# Reading a nanobody interface with a Naegleria Alba-like protein

A tyrosine stands out from a helix of the target, among lysines and other aromatic side chains. The target is an Alba-like domain-containing DNA/RNA-binding protein from Naegleria, and the binder is a nanobody. All structures here are modeled, and every binding effect is a prediction rather than a measurement.

Target sequence: MSTSSNVPQGKQDDNKIQVSATKQSLSFYVYLSKKFLKNNEEIELSGLGSAINTVVSCAEILKNQKLATISKIQTSTVPVSSKNEQSFQKAKIQIYLKKTAGFDAIIQKQEEEQEERKKQKEQK

Starting nanobody: QVQLVESGGGLVQAGGSLRLSCAASGRTFSTYDMGWFRQAPGKEREIVGAIDKNGSFTYYADSVRGRVTISRDYAQNTVYLQMNSLKPEDTAVYYCAALFFTRSSDGGSRRVSFYWGQGTQVTVSS

The two are predicted to dock like this:
Amino acid sequence: MSTSSNVPQGKQDDNKIQVSATKQSLSFYVYLSKKFLKNNEEIELSGLGSAINTVVSCAEILKNQKLATISKIQTSTVPVSSKNEQSFQKAKIQIYLKKTAGFDAIIQKQEEEQEERKKQKEQK
Amino acid sequence: QVQLVESGGGLVQAGGSLRLSCAASGRTFSTYDMGWFRQAPGKEREIVGAIDKNGSFTYYADSVRGRVTISRDYAQNTVYLQMNSLKPEDTAVYYCAALFFTRSSDGGSRRVSFYWGQGTQVTVSS
């Protein structure tokens, strides 16, 4: 497998996150959103069905932390199939988040707080 | 592919400490974000913390913030979770995960996929 397709060589297509309702917690998607925003001016969070609640909650957390602003919200109904015999429809949301001018400074402060806690624990 | 083996679990009294280790084998350890997750009986699996592939960005769940530290050792291909001030509610199976991104089959979007370890039990007694 070529490593150049999976190794960062500058900007990648890592700006769209598909949220799962059952696989990971809200905190995990906040982590991913912050990671993707470090390298992108705008990201998209999307989710189907019950994942919509997680998408909205994640976007609100980033907005309240002043890390991003919501630039667009789009809703749709999409077909989903897990078998050849039947397909069904699910609601979908896409929320586009634009990085704020203060993003880097806020992330820096959050990382400095974690580093200070690490130093204190390593002294013990 | 990557294989992950957790160790360091066990029985510990409340207030105690444990250090979990996750040894990765296979190629490309340095290309993955790594995470620690846990699952208590009857509960859904939840993230405990994550560290990006360069070690420059870490994340901790609110339920453990200030009590755990995640780190990685590129020479040993190992990720650690140091847990302090343990509480009975920290009792769970702890899983190590390597995170990678794939394209969704509906085109355009990326999905997070995981290689999971087998887990290590942590039991905190009162």

Residues are numbered sequentially along each chain, not by an antibody scheme. Each round alters the parent sequence, the best nanobody so far.

## Round 1: Y59V

In CDR2, Y59 rests against target Y31 and hydrogen-bonds to the backbone of target S27. What happens to affinity with Y59V?

Result: Predicted affinity falls, and the parent stays. No reliable binding arrangement emerges. Valine probably lacks the reach to replace the aromatic ring.

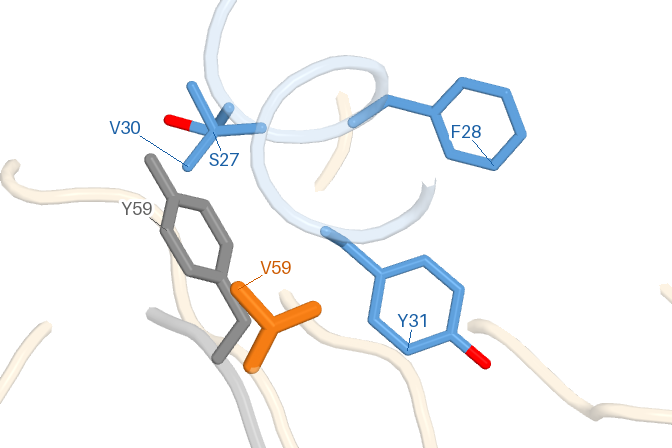
Y59V near target S27, F28, V30 and Y31, with the old side chain gray, the new one orange and target residues blue. Only one of the repeated predictions is pictured each time, with dashes for its possible hydrogen bonds; the description keeps to bonds found in a majority of the models.

## Round 2: R103N

R103 in CDR3 forms a salt bridge with target D13. Does R103N enhance binding?

Result: No, predicted binding is essentially unaltered, so R103 remains. Asparagine only grazes target Q12, suggesting that the bridge contributes little.

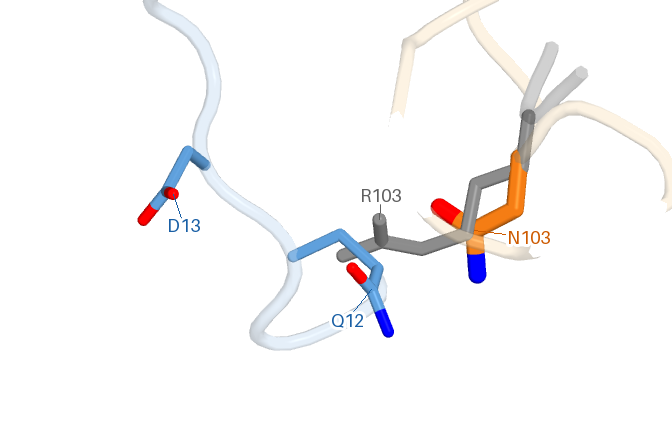
R103N with target Q12 and D13.

## Round 3: D33V

D33 in CDR1 hydrogen-bonds to target Y31 and forms a salt bridge with target K35. Could D33V give a tighter hold?

Result: No, a looser hold is predicted, and D33 stays. The modeled placement becomes uncertain, plausibly because valine can neither pair with a charge nor form side-chain hydrogen bonds.

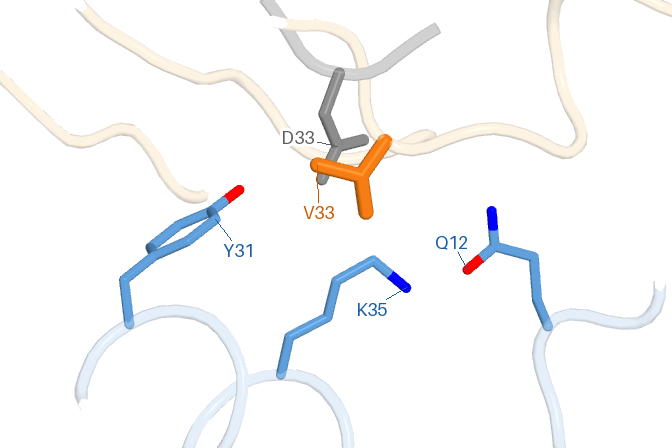
D33V with target Q12, Y31 and K35.

## Round 4: R110Y

R110 in CDR3 lies against target D13, forms a salt bridge with D14 and shares a backbone hydrogen bond with K16. Is R110Y affinity-enhancing, affinity-reducing or neutral?

Result: Neutral in the prediction, and not adopted. Tyrosine leans on target D14 without the bridge or backbone bond, so arginine's charge appears dispensable.

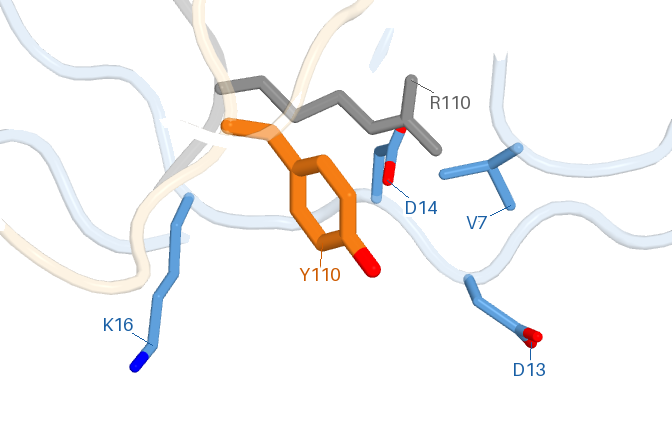
R110Y with target V7, D13, D14 and K16.

## Round 5: S56H

S56 in CDR2 skims target K38 and E111. What happens to affinity with S56H?

Result: Predicted affinity holds steady, and S56 stays. Histidine is equally peripheral, which may explain the indifference. Binder Y59 loses its bond to the target S27 backbone without evident cost.

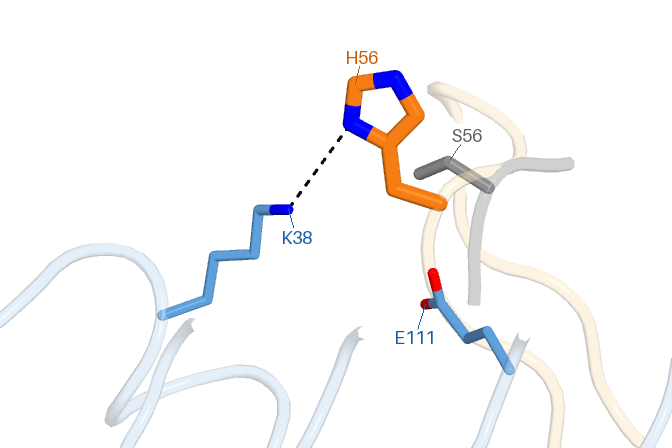
S56H with target K38 and E111.

## Round 6: R110V

The parent still has R110 beside target D13, D14 and K16. Does R110V enhance binding?

Result: Yes, predicted binding improves greatly, and this variant becomes the parent. Valine keeps the backbone bond with target K16 and contacts D14 and F36. Elsewhere, binder Y59 reaches target K34 and the V68 backbone bonds to target Q114, although binder R65 nears the like-charged K34. Small, branched valine favors an extended backbone and may fit against target F36 better than arginine or tyrosine.

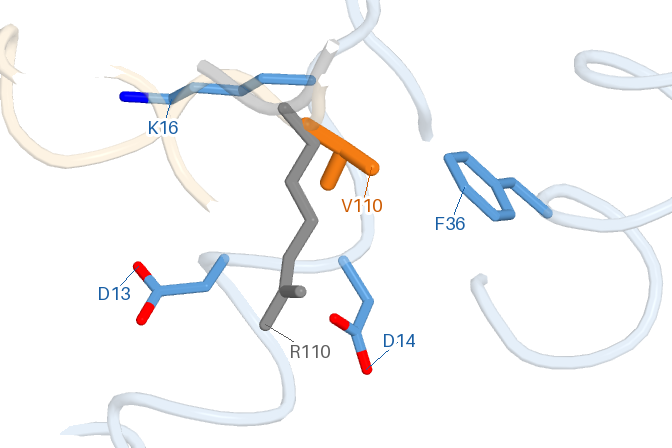
R110V with target D13, D14, K16 and F36.

## Round 7: N54S

N54 in CDR2 makes no lasting contact with the target. Could N54S tighten the hold?

Result: No, the predicted hold is looser, so N54 stays. Serine also stays clear of the target. Binder Y59 loses a hydrogen bond to target S27, but the contacts offer no clear explanation.

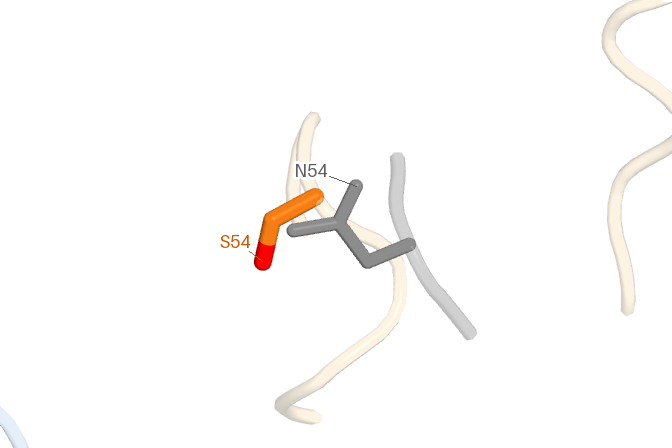
N54S, with no target residue close enough to draw.

## Round 8: R111E

R111 in CDR3 has no consistent target partner. Would you class R111E as enhancing, reducing or neutral?

Result: Predicted to be neutral, leaving the parent unchanged. Glutamate finds no partner either, which is probably why reversing the charge matters little.

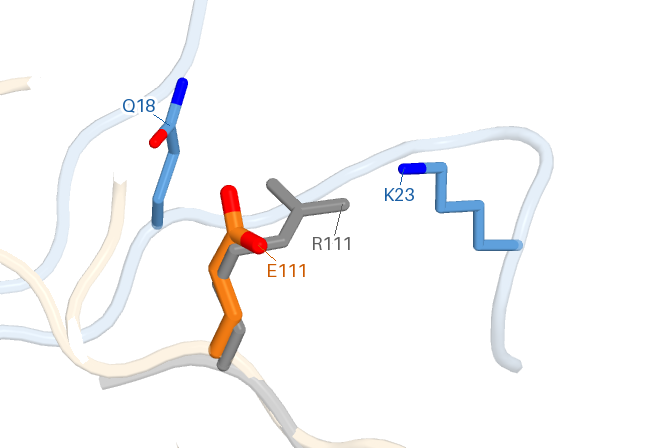
R111E with target Q18 and K23.

## Round 9: F114T

F114 in CDR3 sits against target Q24 and F28. What happens to affinity with F114T?

Result: Predicted affinity holds steady, and the parent stays. The nanobody repositions, and threonine hydrogen-bonds to target Q24. Binder F37 reaches target Q24 and V110 gains a backbone bond with target Q18, while S56 and Y59 lose bonds to target K38 and S27, respectively. Gains and losses may cancel.

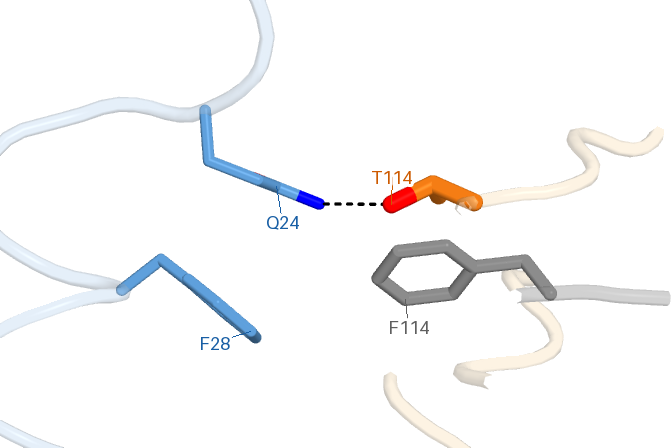
F114T with target Q24 and F28.

## Round 10: L99W, G108S, R111E and S113N

In CDR3, L99 contacts target F28 and Y31, G108 brushes target D13 and K16, and R111 and S113 lack steady partners. Do L99W, G108S, R111E and S113N together enhance binding?

Result: Yes, predicted binding improves greatly, and all four enter the parent. W99 lies against target F28 and Y31, and E111 hydrogen-bonds to target Q18. S108 and N113 only graze target K16 and K23, respectively.

The nanobody settles differently, bringing framework E44, R45 and I47 into new interactions with target S25 and S27. Binder D33 loses its bond to target Y31, S56 its bond to K38, and F57 its contact with K34. Tryptophan's broad ring may suit the aromatic patch, but no single replacement can take the credit.

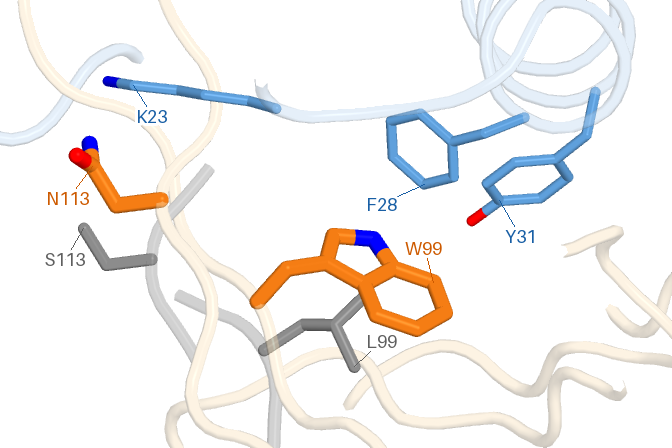
L99W and S113N with target K23, F28 and Y31.

## Round 11: T102V

T102 in CDR3 lightly touches target V7, Q9 and G10. Could T102V give a tighter hold?

Result: No, the predicted hold stays similar, and T102 remains. Valine has no persistent contact, and binder S109 loses its bond to target Q18. Neither interaction seems important.

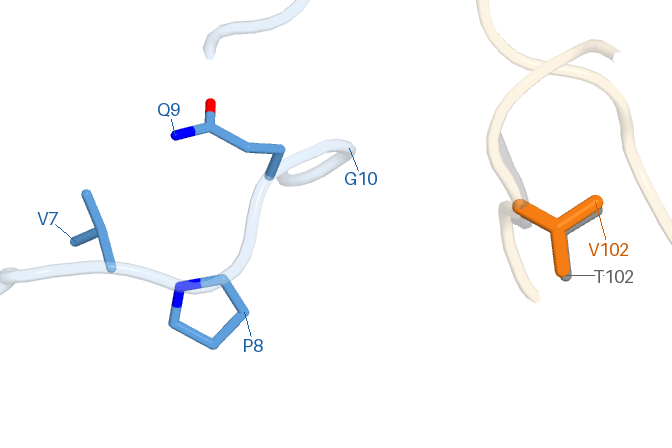
T102V with target V7, P8, Q9 and G10.

## Round 12: D106F

D106 in CDR3 just reaches target K92. Is D106F enhancing, reducing or neutral?

Result: Neutral by prediction, and not retained. Phenylalanine merely brushes target Q18, apparently finding no pocket. Binder S104 replaces S109 in bonding to Q18, and N84 meets target K121.

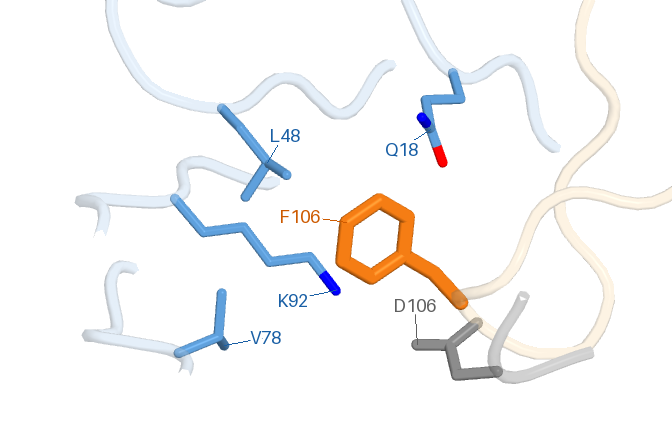
D106F with target Q18, L48, V78 and K92.

## Round 13: F114T

In the current parent, F114 still contacts target Q24 and F28. What happens to affinity when F114T is introduced here?

Result: Predicted affinity rises, and T114 joins the parent. Threonine again hydrogen-bonds to target Q24, which binder F37 and V112 now touch, and N84 reaches target K121. Binder I47, F101 and S109 lose interactions with target F28, F36 and Q18, respectively. Since this replacement was neutral in round 9, its benefit seems to depend on the round 10 changes.

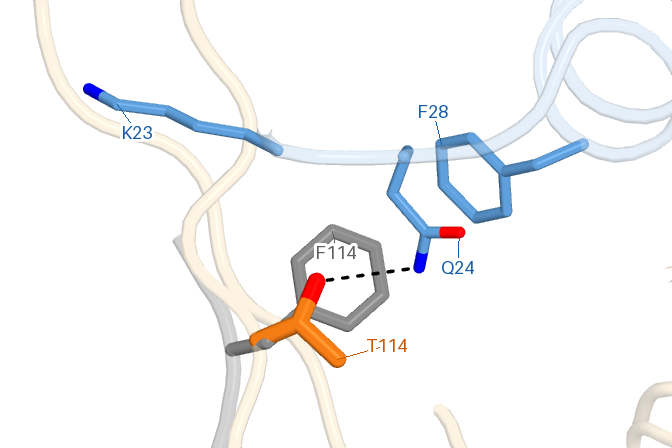
F114T with target K23, Q24 and F28.

## Round 14: S108L

S108 in CDR3 makes glancing contact with target K16. Does S108L enhance binding?

Result: No, predicted binding is about the same, so S108 stays. Leucine likewise skims K16 and probably buries little surface. Binder R45 loses its backbone bond to target S25, and V110 its contact with target I17.

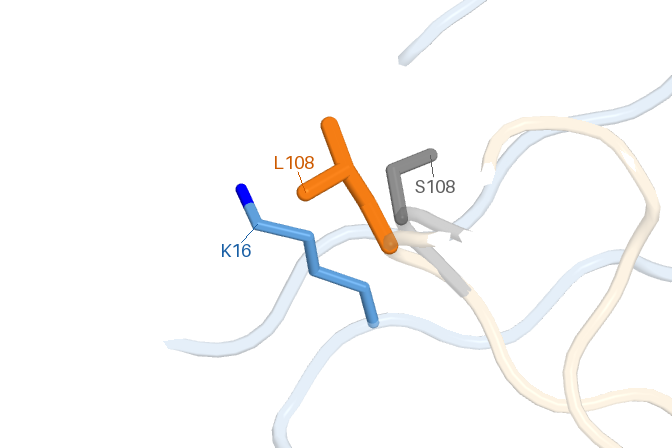
S108L with target K16.

## Round 15: E111N

Binder E111 in CDR3 rests against target Q18 and hydrogen-bonds to it. Could E111N tighten the hold?

Result: No, the modeled hold stays similar, and E111 remains. Asparagine preserves both interactions, suggesting that negative charge is unnecessary. Binder R45 and V110 lose the same contacts as in round 14.

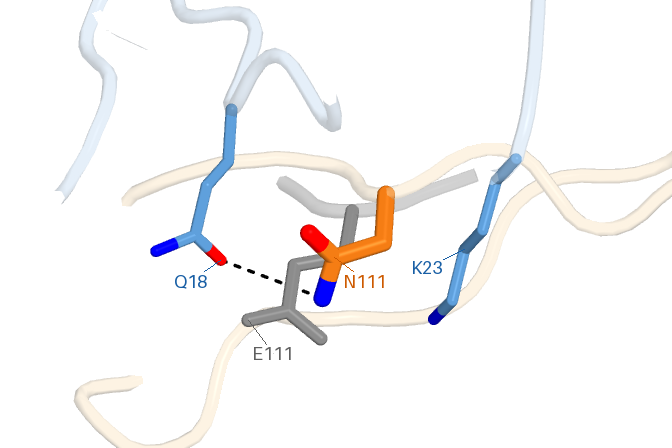
E111N with target Q18 and K23.

## Round 16: F101L

F101 in CDR3 lies against target L32. How would you classify F101L: enhancing, reducing or neutral?

Result: Neutral in the model, so F101 stays. Leucine contacts target L32 and F36, so an aromatic ring seems optional. Binder R45, D52 and E111 lose some interactions with target S25, K35 and Q18, respectively.

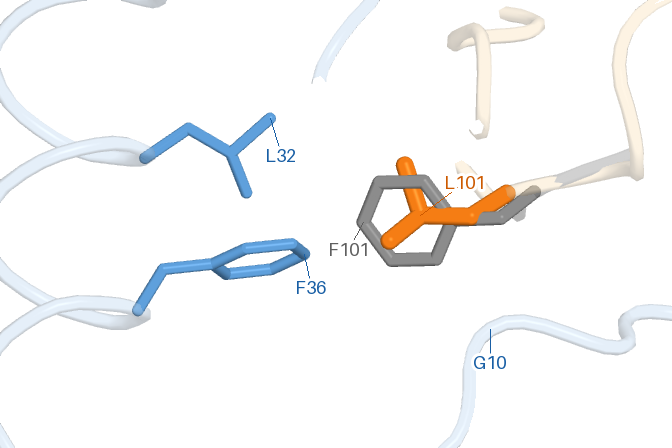
F101L with target G10, L32 and F36.

## What this target wants

The best design is the round 13 variant, carrying L99W, G108S, R110V, R111E, S113N and F114T. It is predicted to bind far better than the start, with a confidently modeled interface.

Final nanobody: QVQLVESGGGLVQAGGSLRLSCAASGRTFSTYDMGWFRQAPGKEREIVGAIDKNGSFTYYADSVRGRVTISRDYAQNTVYLQMNSLKPEDTAVYYCAAWFFTRSSDGSSVEVNTYWGQGTQVTVSS

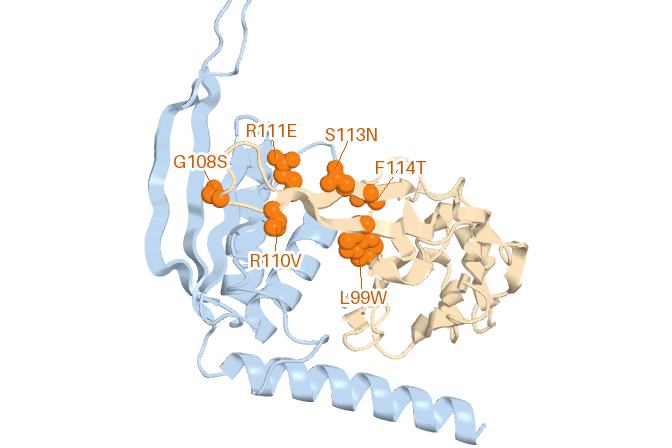
The final complex, with the target pale blue, the binder pale orange and side chains that differ from the start as orange spheres.

The predictions favor covering target F28, Y31 and L32 with aromatic or hydrophobic side chains, supplied here by binder F37, I47, F57, Y59, W99, F101 and V112. Acidic binder D33 and D52 complement target K35.

Along the target's K16 to Q18 strand, the models favor compact valine at binder position 110, pairing backbones while touching target I17 and F36. Either glutamate or asparagine at 111 can bond to target Q18. Threonine at 114 suits target Q24, though its predicted advantage appears only with the round 10 replacements.

The predictions argue against valine at binder positions 33 and 59 and serine at 54, and show no gain from extra bulk at the peripheral positions 56, 106 and 108.